The starting design is a 65-residue helical minibinder with no reliably predicted position on its target, a DUF924 domain-containing protein from Aphanomyces. Every structure and effect described here is computed, and none is measured.

Target sequence: MAAAAVHARIQSQATSILQFWFGTAYPLNIQMRQMWFMKEAAIDERIRDAFGALVSDILDADSSALLPLLHESQADVKVATVLCLDQFTRNIYRDQPDAFSGDRVTQKFVMDTVDSPSAMRQIKQLHALAQGFFFMPLMHSEEAHVHDVAQRVYNDLVAESVANPALHATLTNFAKFELDHKVIIDRFGRYPHRNAILGRESTPEEIAFLQQPNSSF

Starting binder sequence: PTEEEKRIMAEMRKAFLIIVNTKDKDKPSAGLKKMVEILDLNGDSPHIVDTYLELFSALMKRFNI

In silico complex, binder last:
């Protein structure tokens, strides 16, 4: 499917994606959703049934043609795209290599957004939890320098949320998980827990790490 | 922590158990809503904040992270 047609489909479904993920009060309010915390086939099937065809079309699109269109889009379209490529892929393709197939494109899109002051100003006007999911592809990166950016954006969200106790505590946990991810990348240059899924041979040090109780997420 | 803080912390842990034990996948999370409400009313208590951080961190291990 041509990039312009895929972009038009994202635009047409953006509100449905965001209300599915953040609740029907979005953008005025976000409530945390139980489905964010559930690794269950029923949740995965709901996401696949509702959005699986769109996710597949985004993954198959020529990113060199699609990304410029997305950069000119409204902030809601940008967040919806990131949810499709970073979150819905992990539900739809759980325990398969394709769970990570959107990561490189989405990481580039988010890094390019952070490097654009006008695009970043648009993102910063969103609810802090929507921003947390927008930046989450940076947390998933296997590139060490990307984690410097990830730490900065999550630490900013924490600092910006001090007046709201539940939001501040929630974003503090997002920042802690970013640090936990960064520690693994600083140590190994990749996520050892992905090795089996991706068909990557683990080093002896990675094998020892994988025996520990907190070696994956 | 005070006896009242202990009671509120136990209430938050009950809300957490609702989240991890619910069978109804199609309903909004009453447990999450309750945990957030408890923390919003008690954000000046380090003990209640710490309980939220512990329980939410456990939920986040279930995230697509």
């Amino acid at each position: 499917m041509a990039a312009a047609a895929v972009h038009a489909r994202i635009q047409s479904q953006a509100t449905s994606i965001l209300q599915f993920w953040f609740g029907t009060a979005y953008p005025l309010n976000i409530q945390m959703r139980q489905m964010w915390f559930m690794k269950e086939a029923a949740i995965d099937e709901r996401i696949r049934d509702a959005f699986g065809a769109l996710v597949s079309d985004i993954l198959d699109a020529d990113s060199s043609a699609l990304l410029p269109l997305l950069h000119e889009s409204q902030a809601d379209v940008k967040v919806a795209t990131v949810l499709c490529l970073d979150q819905f892929t992990r539900n739809i393709y759980r325990d398969q290599p394709d769970a990570f197939s959107g990561d490189r494109v989405t990481q580039k899109f988010v890094m390019d957004t952070v490097d654009s002051p006008s695009a970043m100003r648009q993102i910063k006007q969103l609810h802090a939890l929507a921003q947390g999911f927008f930046f989450m592809p940076l947390m998933h990166s296997e590139e060490a320098h990307v984690h410097d950016v990830a730490q900065r954006v999550y630490n900013d969200l924490v600092a910006e949320s001090v007046a709201n106790p539940a939001l501040h505590a929630t974003l503090t946990n997002f920042a802690k998980f970013e640090l936990d991810h960064k520690v693994i990348i600083d140590r190994f240059g990749r996520y050892p827990h992905r090795n089996a899924i991706l068909g990557r041979e683990s080093t002896p040090e990675e094998i020892a790490f994988l025996q520990q109780p907190n070696s994956s997420f | 922590p005070t006896e009242e803080e202990k009671r509120i912390m136990a209430e938050m842990r009950k809300a957490f158990l609702i989240i991890v034990n619910t069978k109804d996948k199609d309903k909004p999370s009453a447990g999450l809503k309750k945990m957030v409400e408890i923390l919003d009313l008690n954000g000046d208590s380090p003990h209640i904040v710490d309980t939220y951080l512990e329980l939410f961190s456990a939920l986040m291990k279930r995230f697509n992270i």

Each variant is compared with the reference, the best design up to that point. The first swap, S29D, replaces Ser29 in the binder's second helix, for which no contacts can be assigned. Predicted binding is greatly improved, and the variant becomes the reference. Asp29 forms a salt bridge with target Arg33 and hydrogen bonds to Gln31 and the Gln34 backbone. Pairing a carboxylate with this arginine probably helps fix the binder in place.

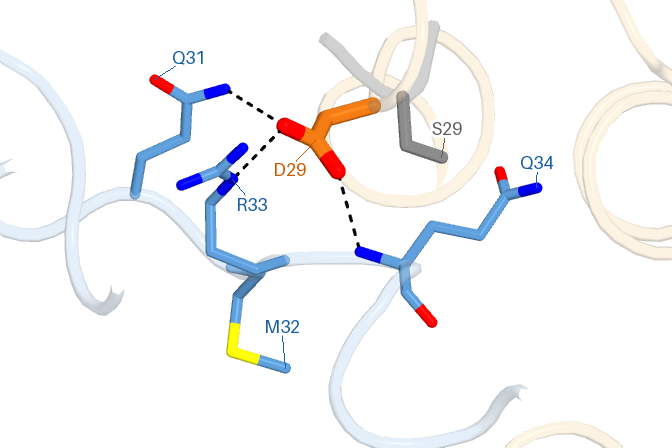
S29D beside target Gln31, Arg33 and Gln34, with the old side chain gray, the new one orange and target residues blue. Dashes in these pictures mark polar contacts in a single prediction; only those that persist from model to model count as bonds in the text.

L32P changes a leucine in the same helix that rests against target Met32, Arg33, Gln34 and Phe37. The swap is predicted to be strongly advantageous and is carried forward. Pro32 touches only Met32 and Gln34, but binder Arg62, Phe63 and Asn64 gain contacts with target Phe37, Phe174 and Gln87, respectively. Proline usually strains a helix, so the benefit may come indirectly, through a change in how this particular design sits.

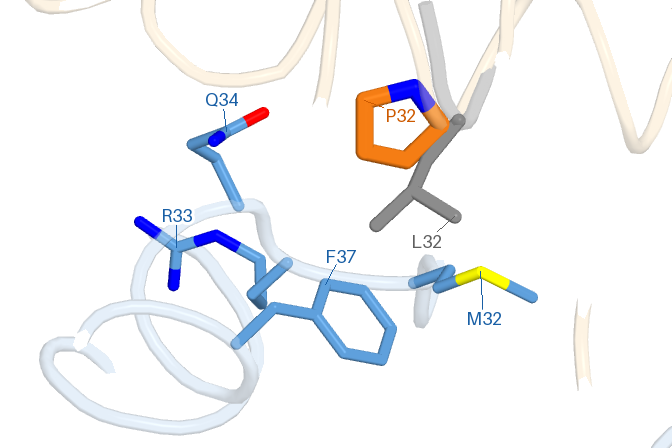
L32P against target Met32, Arg33, Gln34 and Phe37.

D29E, K33H and L53G are tested together. Binder Asp29 pairs with target Arg33, Lys33 grazes target Gln31, and Leu53, in the third helix, meets target Ala169, Thr172 and Asn173. Predicted binding is sharply reduced, and the binder loses its defined placement. Glycine removes a hydrophobic side chain and may loosen the helix, while the longer glutamate may fit the arginine less well, but the effects cannot be separated.

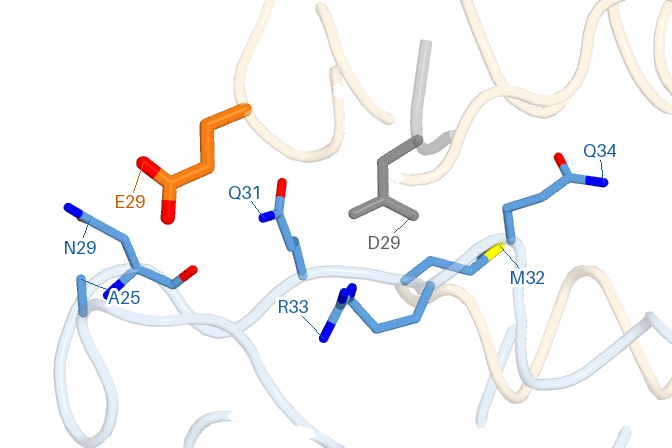
D29E overlaid on the reference pose, near target Gln31, Arg33 and Gln34.

L59V and F63Y alter the binder's C-terminal region. Leu59 leans on target Phe37, and Phe63, just beyond the third helix, lies among target Trp36, Phe37, Phe133, Met136 and Phe174. The pair is expected to hurt badly, with no dependable pose remaining. Valine may fall short of Phe37, or the tyrosine hydroxyl may be hard to accommodate in such nonpolar surroundings.

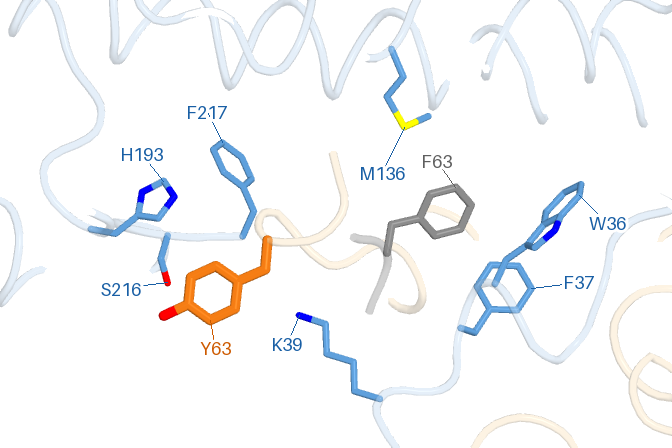
F63Y overlaid on the reference pose, near target Trp36, Phe37 and Met136.

G43D replaces a glycine in the loop between the binder's second and third helices, which only brushes target Pro165. The swap is predicted to be damaging. Asp43 makes fuller contact with Pro165 and the binder's C-terminal region gains contacts, while binder Val36 leaves target Met32. These changes do not readily explain the result; the loop may need glycine's flexibility.

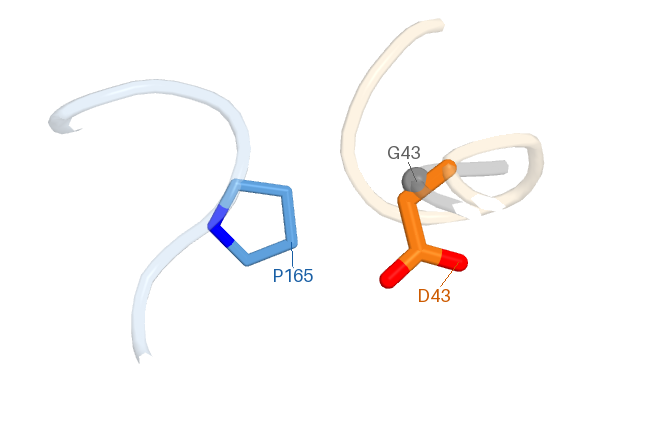
G43D next to target Pro165.

I19V and F56L shrink two binder residues that both touch target Phe37. Ile19, in the first helix, also bonds through its backbone to target Gln34, and Phe56, in the third, also meets target Met32, Thr170, Asn173 and Phe174. Predicted binding is reduced. Val19 keeps the backbone hydrogen bond but loses Phe37, and Leu56 loses Phe174. Poorer coverage of these aromatic rings is a plausible cause, though either swap could be responsible.

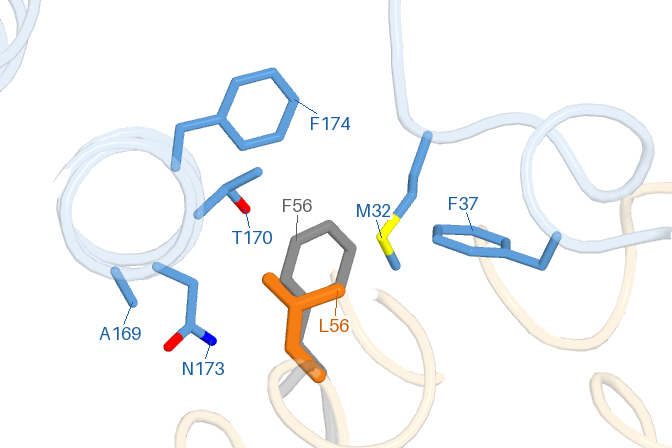
F56L among target Met32, Phe37, Thr170, Asn173 and Phe174.

The next variant combines P28H, D40Y and R62W. In the binder's second helix, Pro28 skims target Gln34 and Asp40 hydrogen bonds to the backbone of target Ala166; in the third, Arg62 lies against target Phe37. The combination is predicted to be severely damaging. No clear binding mode remains, so the cause is uncertain, but the three bulky rings may be difficult to fit.

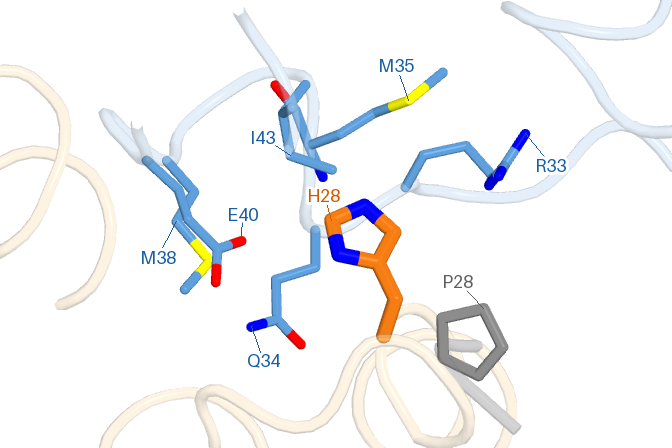
P28H near target Arg33, Gln34, Met35 and Met38.

K25N and F63M change binder Lys25, a second-helix residue with no persistent target contact, and Phe63 in its hydrophobic cluster. Together they are expected to help, and this variant becomes the reference. Asn25 also lacks a regular partner, while Met63 retains target Trp36, Phe37 and Phe133. Nearby, binder Lys61 reaches target Phe177, Arg62 bonds to the backbone of target Phe37, and Ile65 meets target Met136. Flexible methionine may let the tail settle more closely, although neither swap is tested alone.

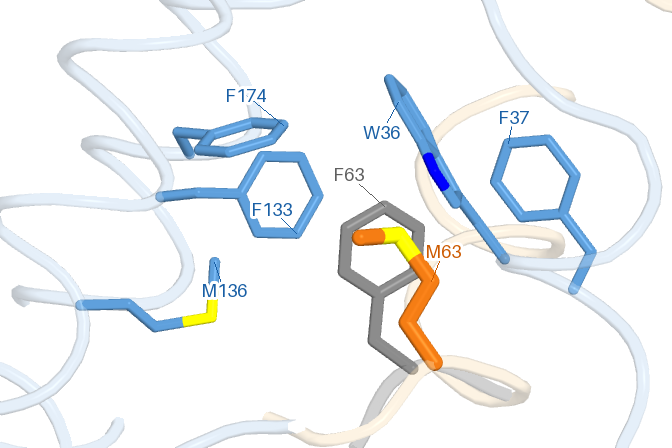
F63M among target Trp36, Phe37, Phe133, Met136 and Phe174.

P32L restores leucine where the binder's proline touches target Met32 and Gln34. Predicted binding is essentially unchanged, and the reference stands. Leu32 regains target Arg33 and Phe37, but binder Ile19, Val36 and Phe56 lose hydrophobic contacts. The gains and losses may cancel, and proline's earlier advantage appears to depend on the surrounding sequence.

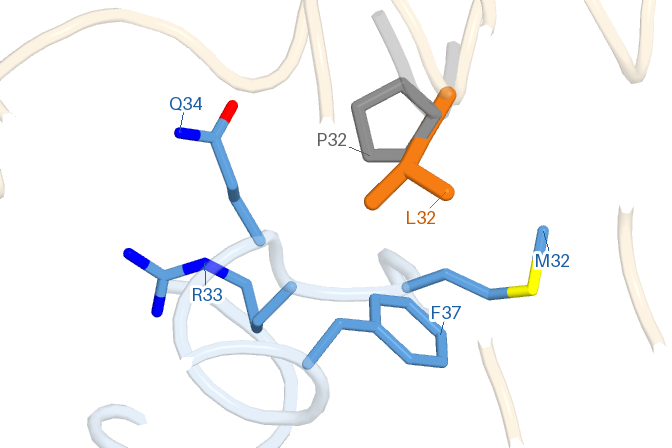
P32L against target Met32, Arg33, Gln34 and Phe37.

P32L is then combined with P28G and K33D, all in the binder's second helix. Pro32 again starts against target Met32 and Gln34, Pro28 lightly touches Gln34, and Lys33 has no consistent partner. Predicted binding is improved, and all three swaps enter the reference. Leu32 makes the same contacts as in the preceding variant, Gly28 stays peripheral, and Asp33 hydrogen bonds to target Gln31. Binder Thr22 and Asn25 also gain hydrogen bonds to Gln34. Since P32L alone is neutral, the gain probably requires one or both of the other swaps, perhaps through this extended polar network.

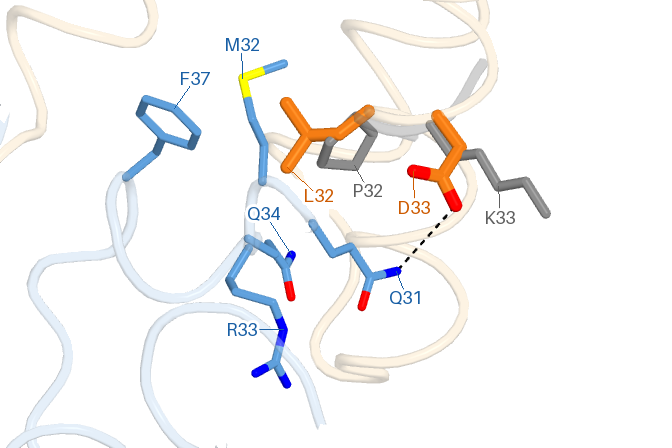
P32L and K33D beside target Gln31, Met32, Arg33, Gln34 and Phe37.

T22D and Y52I affect separate parts of the binder. Thr22, in a loop, bonds through its backbone to target Gln34, while Tyr52, in the third helix, covers target Ala169 and Thr170 and hydrogen bonds to the latter. The pair is expected to hurt greatly. Asp22 engages Gln34 more extensively, but Ile52 scarcely reaches Ala169. Binder Asn25 loses its bonds to target Gln34 and Arg46, and Asp40 its bond to target Ala166. Both the missing tyrosine and the disturbed polar network may contribute.

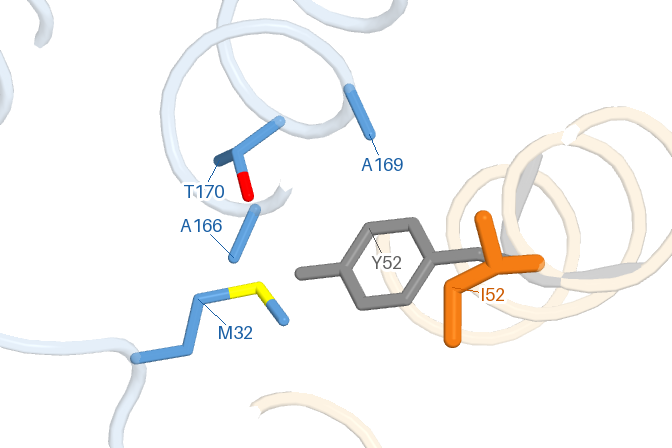
Y52I near target Met32, Ala166, Ala169 and Thr170.

D40N removes the charge from the binder residue that bonds to the backbone of target Ala166. The swap is predicted to be tolerated, with no clear gain, and is not retained. Asn40 keeps the hydrogen bond, suggesting that the charge is dispensable.

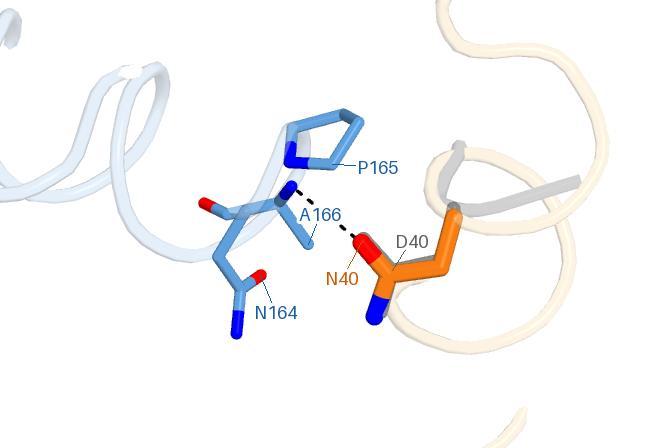
D40N beside target Asn164, Pro165 and Ala166.

T22S trims a methyl group from the binder loop residue whose backbone bonds to target Gln34. Predicted binding stays about the same, so the reference keeps threonine. Ser22 preserves the bond, as might be expected for a main-chain interaction.

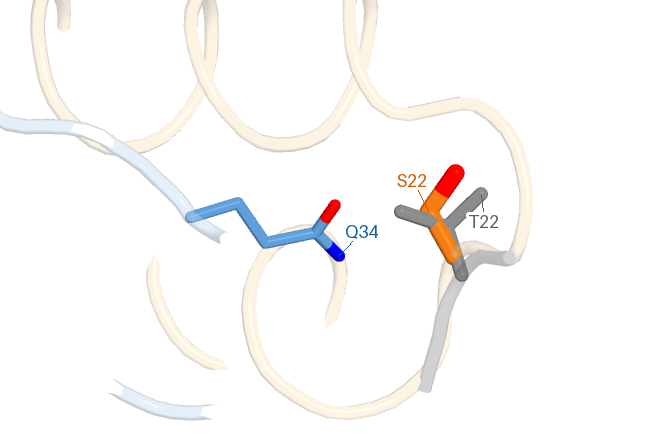
T22S next to target Gln34.

Y52D is a single swap of the binder tyrosine that lies over target Ala169 and Thr170. It is predicted to be damaging. Asp52 makes only glancing contact with Ala169 and none with Thr170, and binder Asp33 loses its bond to target Gln31. As with isoleucine, the shorter side chain seems unable to replace the ring's reach and its hydroxyl.

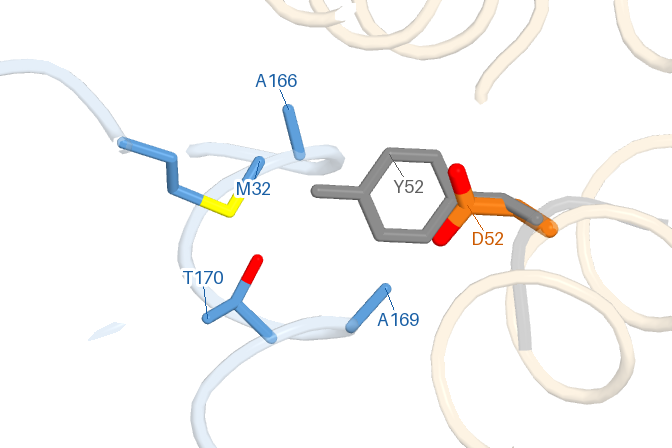
Y52D near target Met32, Ala166, Ala169 and Thr170.

L39V shortens a leucine late in the binder's second helix that sits against target Pro165 and Ala166. The predicted effect is neutral, and the swap is not adopted. Val39 touches the same residues, so a smaller hydrophobic group appears sufficient.

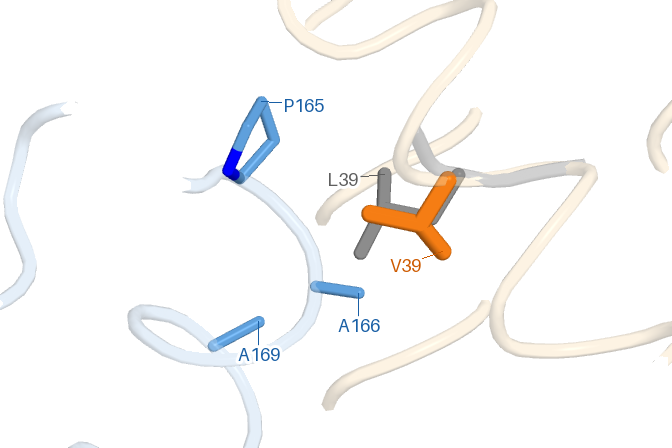
L39V beside target Pro165, Ala166 and Ala169.

Another variant joins D40I, M60Q and N64D. Binder Asp40 bonds to target Ala166, and Met60, in the third helix, lies along target Asn173, Phe174 and Phe177. Asn64, in the binder's tail, touches target Arg90 and hydrogen bonds with target Gln87, Asn91 and His140. Predicted binding is reduced. Ile40 touches Ala166 without the hydrogen bond, Gln60 keeps methionine's neighbors, and Asp64 trades its hydrogen bonds for a salt bridge with target Arg94. The lost bonds, or a polar amide placed against aromatic rings, may outweigh the new charge pair.

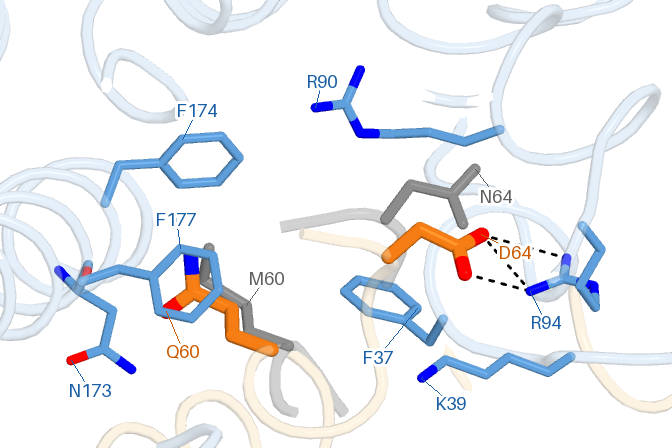
N64D and M60Q with target Arg90, Arg94, Asn173, Phe174 and Phe177.

The best design overall carries K25N, P28G, S29D, K33D and F63M, with position 32 back at its starting leucine. Its predicted binding is far better than that of the start, and its interface is modelled with confidence.

Final binder sequence: PTEEEKRIMAEMRKAFLIIVNTKDNDKGDAGLDKMVEILDLNGDSPHIVDTYLELFSALMKRMNI

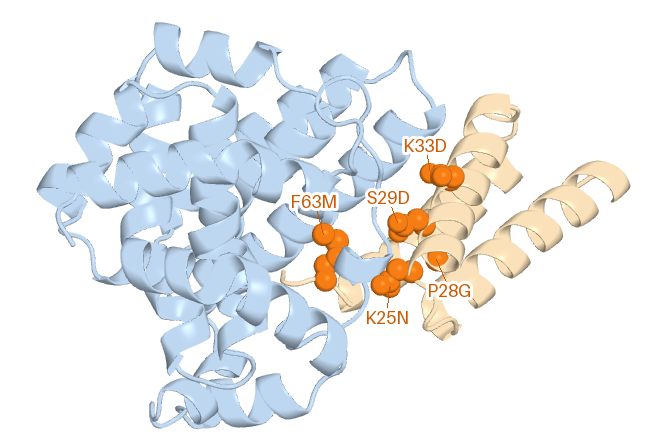
The whole final complex, with the target pale blue, the binder pale orange and side chains that differ from the start as orange spheres.

The predictions favor a binder that surrounds a hydrophobic center with well-placed polar groups. The clearest single preference is aspartate at binder position 29, opposite target Arg33. Around it, binder Asn25 and Asp33 bond to target Gln34 and Gln31, and Lys23 pairs with target Glu40, though their individual contributions are untested. At the center, binder Phe56 and Leu59 cover target Phe37, while Tyr52, Leu53 and Met60 line the target helix from Ala169 to Phe177. Large, mostly nonpolar side chains appear to suit these positions, with the most direct evidence for tyrosine at 52. In the tail, the favored arrangement has Met63 and Ile65 on hydrophobic surface and a neutral, hydrogen-bonding Asn64 between them.

The predictions allow serine at binder position 22, valine at 39 and asparagine at 40, and the choice between leucine and proline at 32 depends on context. They disfavor aspartate at 43 or 52. On the less direct evidence of combined swaps, they also argue against shrinking the central hydrophobic residues or adding bulky rings at 28, 40 and 62.